The target was a DUF3805 domain-containing protein from Bacteroidota.

Target sequence: MNYKKFKSNQGWLSFEYPSSMIQIEEDEGTYLFYTEDTGSFRITPLLLEGKGNFDTDQFLRNRQREYGGEIKLNSAQNEYLYYKSLDEDDDLIIYNWIFAKNDKIIYCSYTIDVDTEEQEKIIIEKREVLTIIENLNFV

Starting minibinder: MSDDYVLIIFMDPRPKGAREKLTFSVFDVSPDKGFEKVHEATKKSEDKNLSPEEKKKFRKELLEKMIEKLEEAGLDEVVEEVKKLI

In silico complex, binder last:
């Protein structure tokens, strides 16, 4: 099992991901990780600008009120909102994780076609994504 | 710049090669507003696999949509910040 290291351009977000995934930098500071014929993992690290006293706990609770889901802690003790959503126009399942702490917000998602959720390769890839989420640490 | 507002452009989740989808949100982060979302605009492209030039136009259209909302709300200082993003 081989892994590659990722580090965001801003330098405060890093993690390891399976070497089989292709990594592409997209617009608006989003990083895409995927393999052919499976799902798409996206992560968008945002650094909030200003006086630095942002109520990011309230940000998460407001997003929970808006989208539903559950606020959880990962293994690195970082709070995130998890929720599952559907894009009915494109028949997609989207698993969402939103981290918010201090002056940082991280949007994470794993997107698959609705009919693929039970495929072995999707189950395996989703497990790798969950490992990234569970170990996600940032300063 | 207004210390009370945070502006986020977010690329909505989608599969690789899908239509572009962007959301622009304005949050009020003043102490008494609790990080409330006060304005939002979302746009999804008509076509897949936009060229770099088409992506620029798509993004600009979203920003112009947000400017219109902010002008109607009388948030001129935030309008000026959005214009800098164009």
């Amino acid at each position: 099992m081989n892994y590659k290291k990722f580090k965001s351009n801003q330098g405060w977000l890093s993690f390891e991901y399976p070497s089989s995934m292709i990594q592409i930098e997209e617009d608006e500071g989003t990083y895409l990780f995927y393999t052919e014929d499976t799902g798409s993992f996206r992560i968008t690290p945002l650094l909030l600008e200003g006086k630095g006293n942002f109520d990011t706990d309230q940000f998460l609770r407001n997003r929970q009120r808006e989208y539903g889901g559950e606020i959880k802690l990962n293994s690195a003790q970082n709070e995130y909102l998890y929720y599952k959503s559907l894009d009915e126009d494109d028949d997609l399942i989207i698993y969402n994780w939103i981290f918010a702490k201090n002056d940082k917000i991280i949007y994470c998602s794993y997107t698959i076609d609705v009919d693929t959720e039970e495929q072995e390769k999707i189950i395996i890839e989703k497990r790798e994504v969950l490992t990234i989420i569970e170990n996600l640490n940032f300063v | 710049m207004s210390d009370d507002y945070v502006l986020i452009i977010f690329m909505d989740p989608r599969p690789k090669g899908a239509r572009e989808k962007l959301t622009f949100s304005v949050f009020d982060v003043s102490p008494d507003k609790g990080f409330e979302k006060v304005h939002e605009a979302t746009k999804k492209s008509e076509d897949k696999n936009l060229s770099p030039e088409e992506k620029k136009k798509f993004r600009k259209e979203l920003l112009e949509k947000m400017i219109e909302k902010l002008e109607e709300a009388g948030l001129d200082e935030v309008v000026e910040e959005v214009k800098k993003l164009i």

All structures and binding outcomes here came from computer prediction, and none was measured.

The first design swapped binder Phe35 to Asp and Asp47 to Ser, and was predicted to bind far more weakly than its parent, the starting minibinder. Phe35, on the third strand, had rested against target Leu48 and Phe59. Aspartate made hydrogen bonds but lost Leu48, and its charge was probably unwelcome beside target Phe54 and Phe59. Position 47 made no lasting contact.

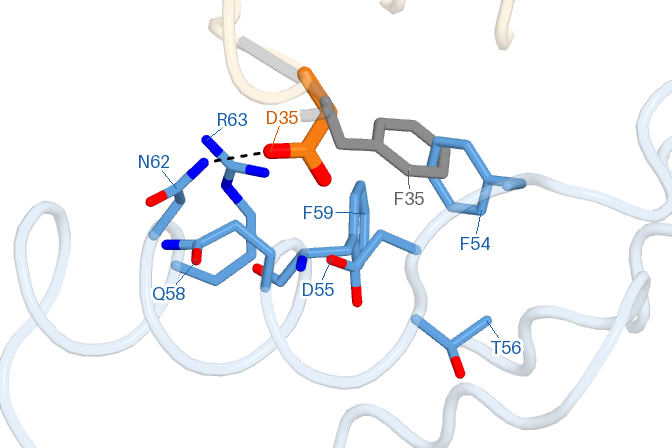
Phe35 to Asp near target Phe54, Phe59 and Asn62, with the old side chain gray, the new one orange and target residues blue. Dashes in these pictures mark polar contacts in a single prediction; the description keeps to bonds found in a majority of the models.

Starting over with Arg14 to Tyr, Lys21 to His and Phe35 to Val gave much lower predicted affinity. Tyr14 added loop contacts with target Asp87 and Leu92, while His21 stayed clear. Valine, like aspartate, lost target Leu48, suggesting that reach mattered as well as greasiness.

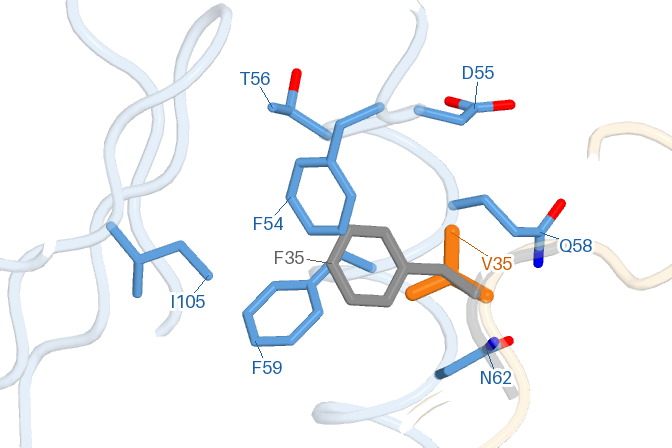
Phe35 to Val beside target Phe54, Phe59 and Asn62.

Together, Lys16 to Arg and Asp32 to Glu were expected to help. Loop residue 16 still lay against target Leu32 and Tyr34, but traded a backbone hydrogen bond with target Ser40 for a salt bridge to target Glu36. Arginine's long, flat-tipped side chain plausibly suited this mix of nonpolar and acidic neighbors, whereas position 32 had no stable partner. This design became the parent.

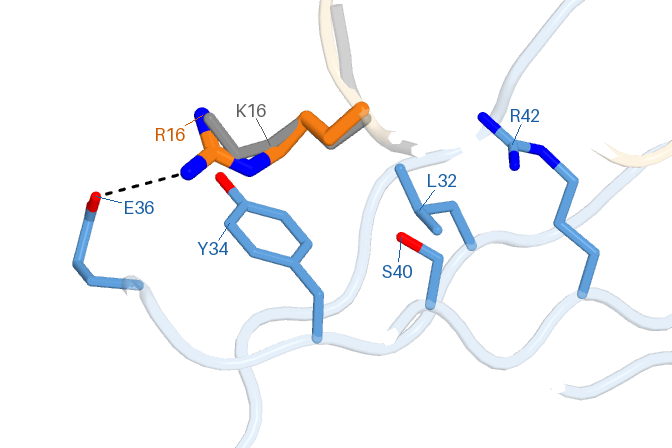
Lys16 to Arg among target Leu32, Tyr34 and Glu36.

With Arg14 to Gln and Phe27 to Leu, the binder was predicted to bind much more weakly. Gln14 kept a backbone hydrogen bond to target Arg42 but gave up salt bridges to target Asp87 and Asp90. Leu27, on the second strand, still touched target Phe59, though perhaps less snugly than a ring. The two effects could not be separated.

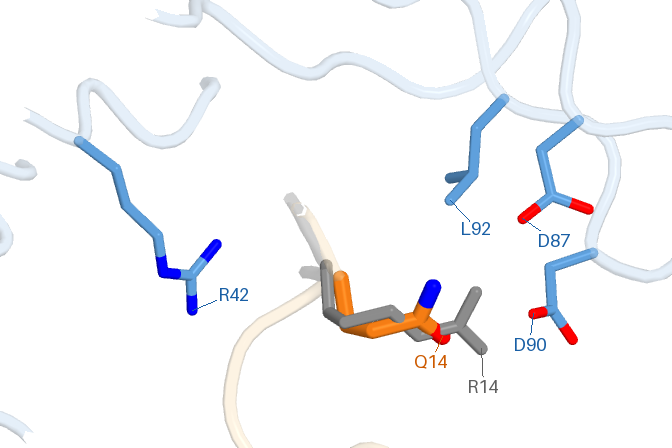
Arg14 to Gln near target Arg42, Asp87 and Asp90.

Next came Met11 to Lys and Leu22 to Glu, for which predicted affinity was far lower. Met11, on the first strand, had nestled against target Glu26, Asp27 and Thr30. Lysine only grazed them despite its complementary charge, so close packing seemed to matter more there. Glu22 lost a faint contact with target Glu28, and binder Ile9 also left that residue.

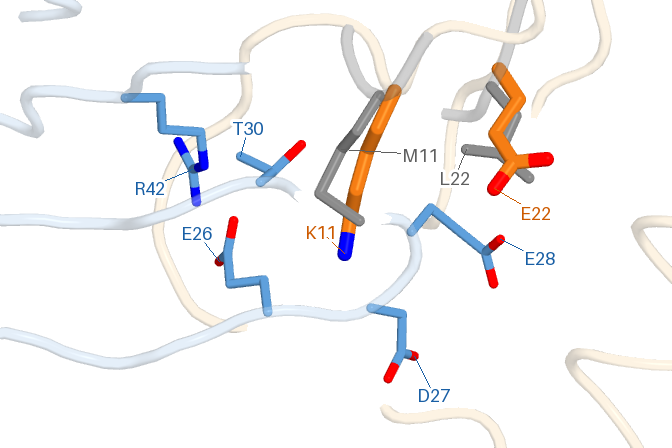
Met11 to Lys and Leu22 to Glu by target Glu26, Asp27, Glu28 and Thr30.

Combining Val29 to Phe, Phe35 to Tyr, Lys55 to Arg and Arg59 to Leu was expected to hurt badly. In the parent, Val29 and Phe35 shared target Phe54, while the helix residues Lys55 and Arg59 paired with target Asp27 and Glu28. The new binder could not be placed reliably, so crowding and a lost charge pair were only possible explanations.

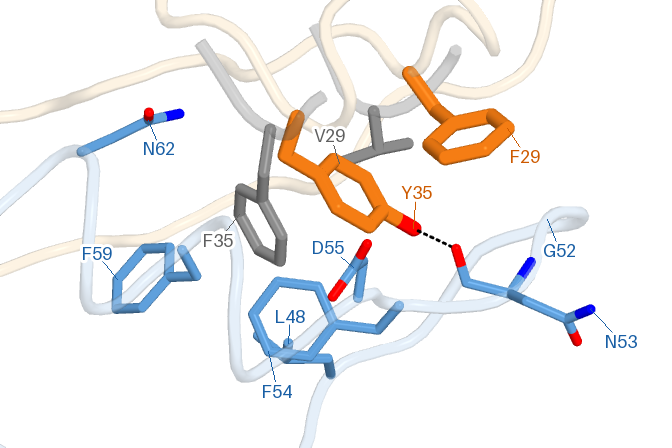
Phe35 to Tyr and Val29 to Phe around target Leu48, Phe54 and Phe59.

A design carrying Asp3 to Ser, Ile9 to Phe, Pro13 to Leu and Leu22 to Lys was predicted to bind far more weakly. Ile9 had leaned on target Glu28, and Pro13 on target Ile94 and Ser109. Removing proline may have loosened its loop, but the modelled complex was too uncertain to tell.

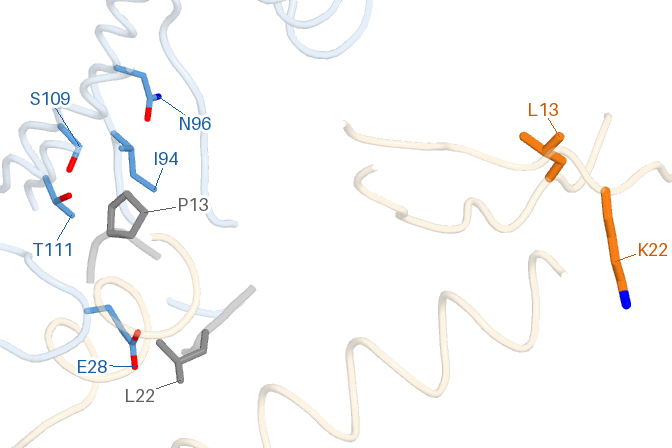
Pro13 to Leu and Leu22 to Lys, overlaid on the parent's pose near target Glu28, Ile94 and Ser109.

Phe10 to Lys, Gly34 to Pro and Ile86 to Met left predicted affinity about unchanged, and the parent stayed. On the first strand, Lys10 lay against target Tyr107 as phenylalanine had, presumably using its hydrocarbon stem. Pro34 kept the loop's backbone bond to target Asn62 and added target Asp55 and Gln58, while binder Met11 lost target Thr30. Position 86 remained unengaged.

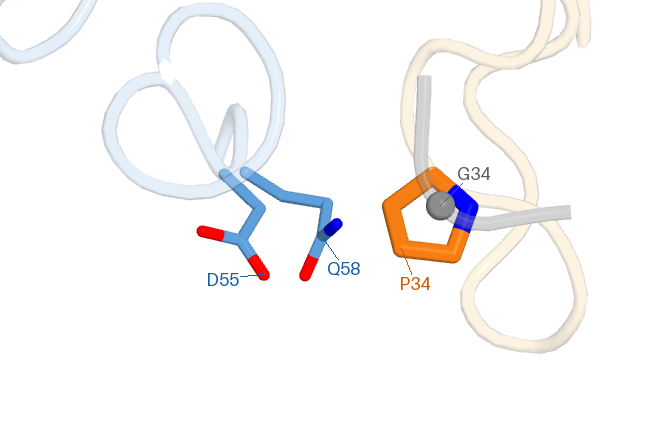
Gly34 to Pro beside target Asp55 and Gln58.

Predicted affinity fell sharply with Phe10 to Trp, Lys21 to Arg, Leu22 to Ile and Arg59 to Ile. Trp10 retained target Tyr107, and Arg21 gained a salt bridge to target Asp87. However, Ile59 could not pair with target Glu28, and binder Arg16 came away from target Leu32 and Tyr34. Those losses may have outweighed the gains.

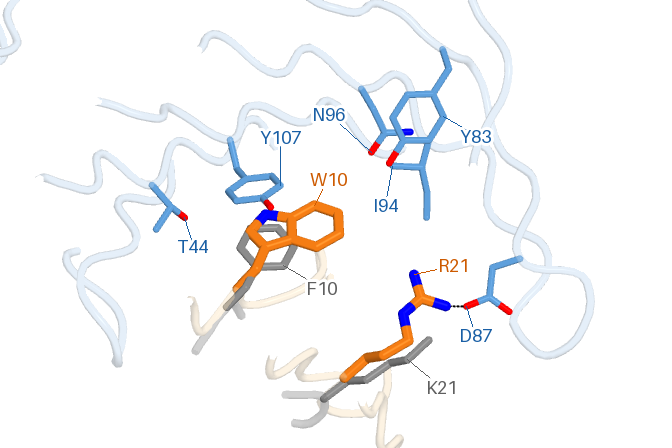
Phe10 to Trp and Lys21 to Arg near target Tyr107 and Asp87.

The swaps Phe10 to Trp, Pro15 to Leu, Arg16 to Met and Gly34 to Ser were expected to hurt greatly. No dependable arrangement emerged to explain why. Pro15 had touched target Leu92 and Arg16 had paired with target Glu36, so the loop might have missed both stiffness and charge.

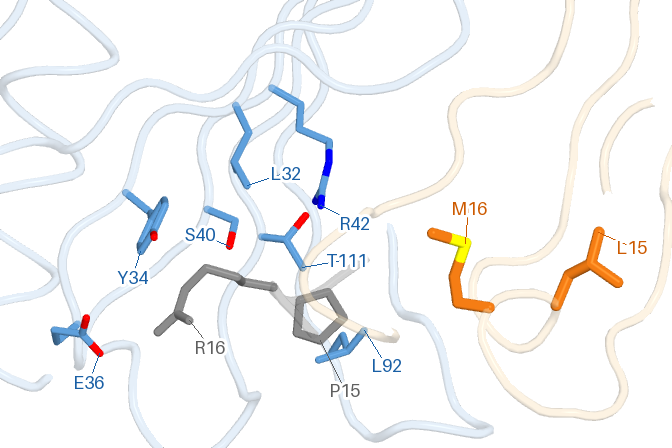
Arg16 to Met and Pro15 to Leu, overlaid on the parent's pose by target Tyr34, Glu36 and Leu92.

For Met11 to Pro, Arg14 to Met, Arg16 to Lys and Lys65 to Ala, predicted affinity was lower. Pro11 exchanged target Glu26 and Asp27 for Glu28, and positions 14 and 16 both lost their salt bridges. Helix position 65 had no regular partner. Proline generally suits strands poorly, which could have contributed.

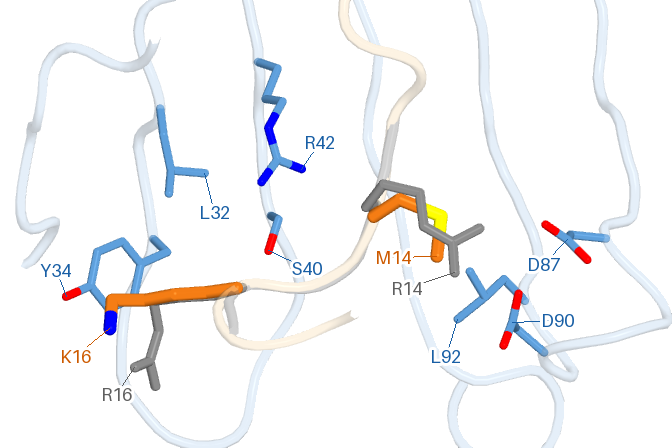
Arg16 to Lys and Arg14 to Met near target Tyr34, Arg42 and Asp87.

Another design joined Met11 to Lys, Glu36 to Pro and Lys55 to Arg, and was predicted to bind much more weakly. Lys11 again only skimmed the target patch that methionine had covered, and Arg55 lost the salt bridge to target Asp27. Pro36 brushed target Asn62 as glutamate had, but may have strained the third strand.

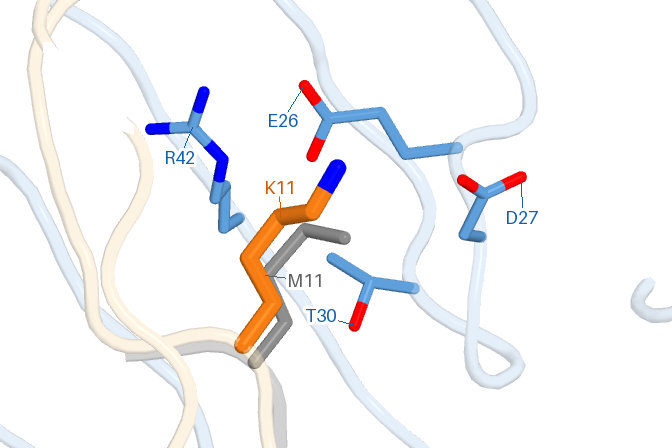
Met11 to Lys facing target Glu26, Asp27 and Thr30.

Met11 to Ile, Pro13 to Ile, Leu22 to Phe and Glu36 to Met also gave far lower predicted affinity. Of methionine's partners, Ile11 kept only target Asp27, while Ile13 shifted from target Ile94 and Ser109 to Arg42. Phe22 and Met36 offered little or no contact. Branched side chains apparently fitted this strand and loop poorly.

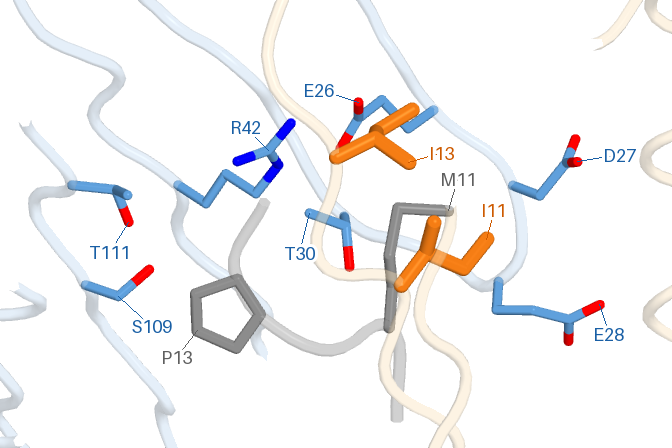
Met11 to Ile and Pro13 to Ile near target Asp27, Arg42 and Ser109.

With Ser2 to Ala, Arg14 to Met and Ala41 to Val, the binder was predicted to bind more tightly. Met14 kept the backbone bond to target Arg42 without the salt bridges to target Asp87 and Asp90, so those appeared dispensable. Ala2 and Val41 made no lasting contact, although binder Met11 gained target Glu28 and binder Lys44 paired with target Asp89. The contacts did not clearly explain the gain. All three swaps passed into the new parent.

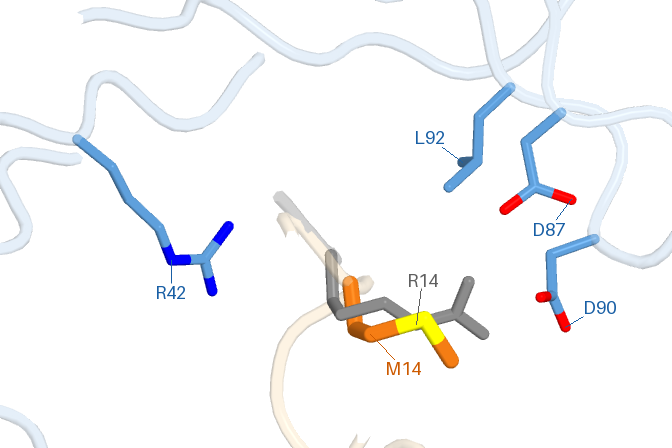
Arg14 to Met beside target Arg42, Asp87 and Asp90.

On that background, Asp3 to Glu, Val29 to Ala, Phe35 to Leu and Glu40 to Asp were expected to hurt severely. Leu35 held target Leu48 and Phe59 but lost Phe54, Asp55 and the backbone bond to Asn62. A new backbone bond from Ala29 to target Asn53 seemingly could not compensate. Glu3 hardly met the target, and Asp40 still faced the like charge of target Glu66.

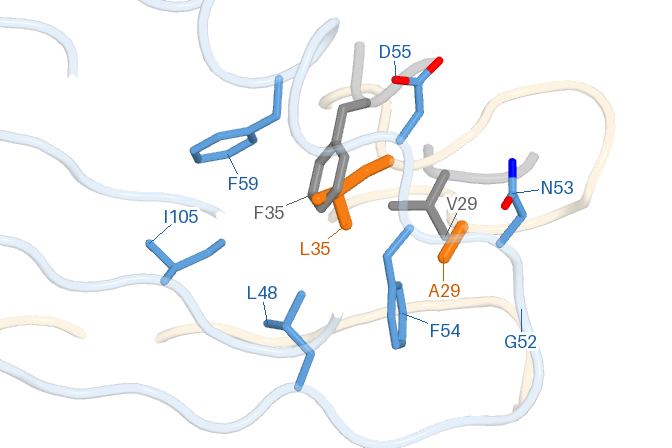
Phe35 to Leu and Val29 to Ala around target Leu48, Asn53 and Phe54.

Predicted affinity was lower after Ile9 to Leu, Phe35 to Leu and Glu40 to Arg. Leu9 preserved the contact with target Glu28, but Leu35 had no stable hold, again suggesting that leucine replaced the ring poorly. Arg40 paired with target Glu66, yet sat near the positive target Arg63, and binder Lys37 lost its own bridge to Glu66.

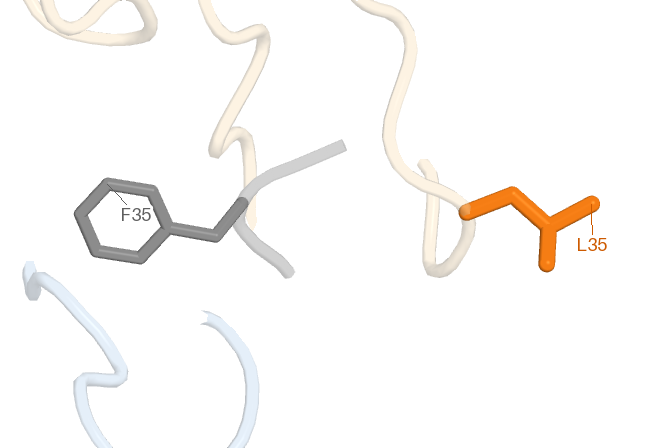
Phe35 to Leu, with the parent overlaid on the new pose and no target residue near enough to draw.

The combination of Leu22 to Ser, Phe35 to Ile, Lys55 to Arg and Arg59 to Leu was predicted to bind far more weakly. Its placement was too doubtful for new contacts to be read. It removed both the ring that met target Phe54 and Phe59 and the charge that met target Glu28, either of which might have mattered.

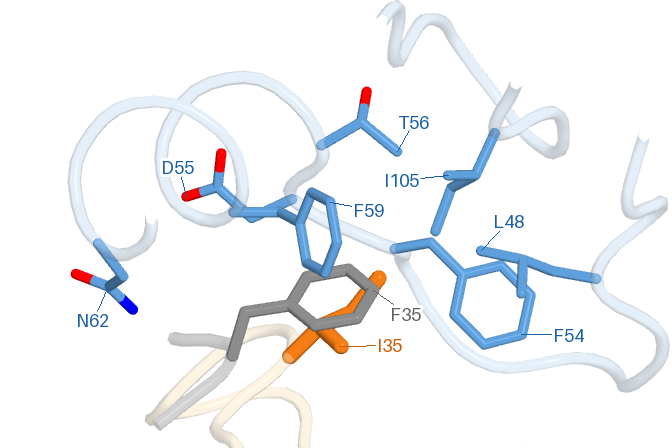
Phe35 to Ile near target Leu48, Phe54 and Phe59.

Swapping Met1 to Gly, Phe10 to Lys, Glu20 to Leu and Ile86 to Met gave higher predicted affinity. Loop residue Glu20 had sat near the like charge of target Asp27, whereas leucine settled against it. Lys10 kept target Tyr107, and neither chain end engaged. Binder Arg16 traded its salt bridge for a hydrogen bond to the backbone of target Thr35. Since the swaps at 10 and 86 had appeared in a neutral design, relief of repulsion was a plausible cause, though never isolated. All four were kept.

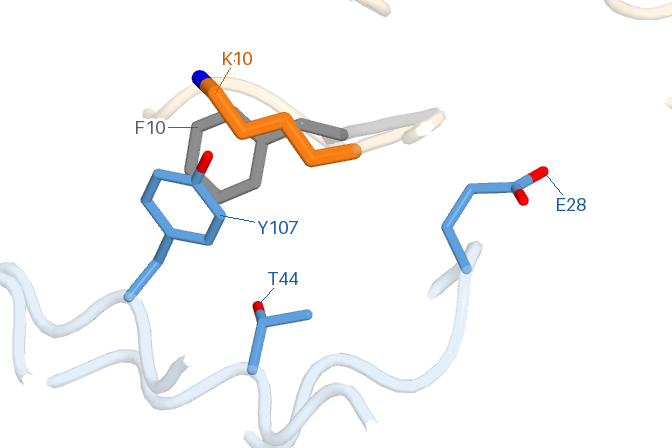
Phe10 to Lys beside target Glu28, Thr44 and Tyr107.

That design was the best overall, predicted to bind far more tightly than the start. Its new residues were Gly1, Ala2, Lys10, Met14, Arg16, Leu20, Glu32, Val41 and Met86.

Final sequence: GADDYVLIIKMDPMPRGARLKLTFSVFDVSPEKGFEKVHEVTKKSEDKNLSPEEKKKFRKELLEKMIEKLEEAGLDEVVEEVKKLM

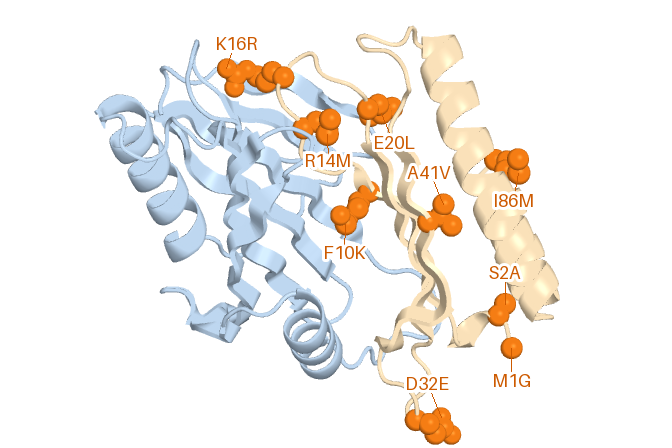
The whole final complex, with the target pale blue, the binder pale orange and side chains that differ from the start as orange spheres.

So what did this target want? The predictions favored phenylalanine at binder position 35, spanning target Leu48, Phe54 and Phe59, and flexible methionine at 11, against target Glu26 and Asp27. Every design replacing either fared worse, though always alongside other swaps. In the binder's loop they favored prolines at 13 and 15, and arginine at 16, lying on target Leu32 and Tyr34 while offering hydrogen bonds. Position 14 bonded to target Arg42 without needing a charge, and position 10 did not need a ring.

Around target Asp27 and Glu28, the predictions favored binder Lys55 and Arg59 as charge partners, with a nonpolar residue rather than an acid at 20. They argued against shrinking Phe35, making Arg59 nonpolar, or trading Met11 for lysine merely because its target neighbors were acidic.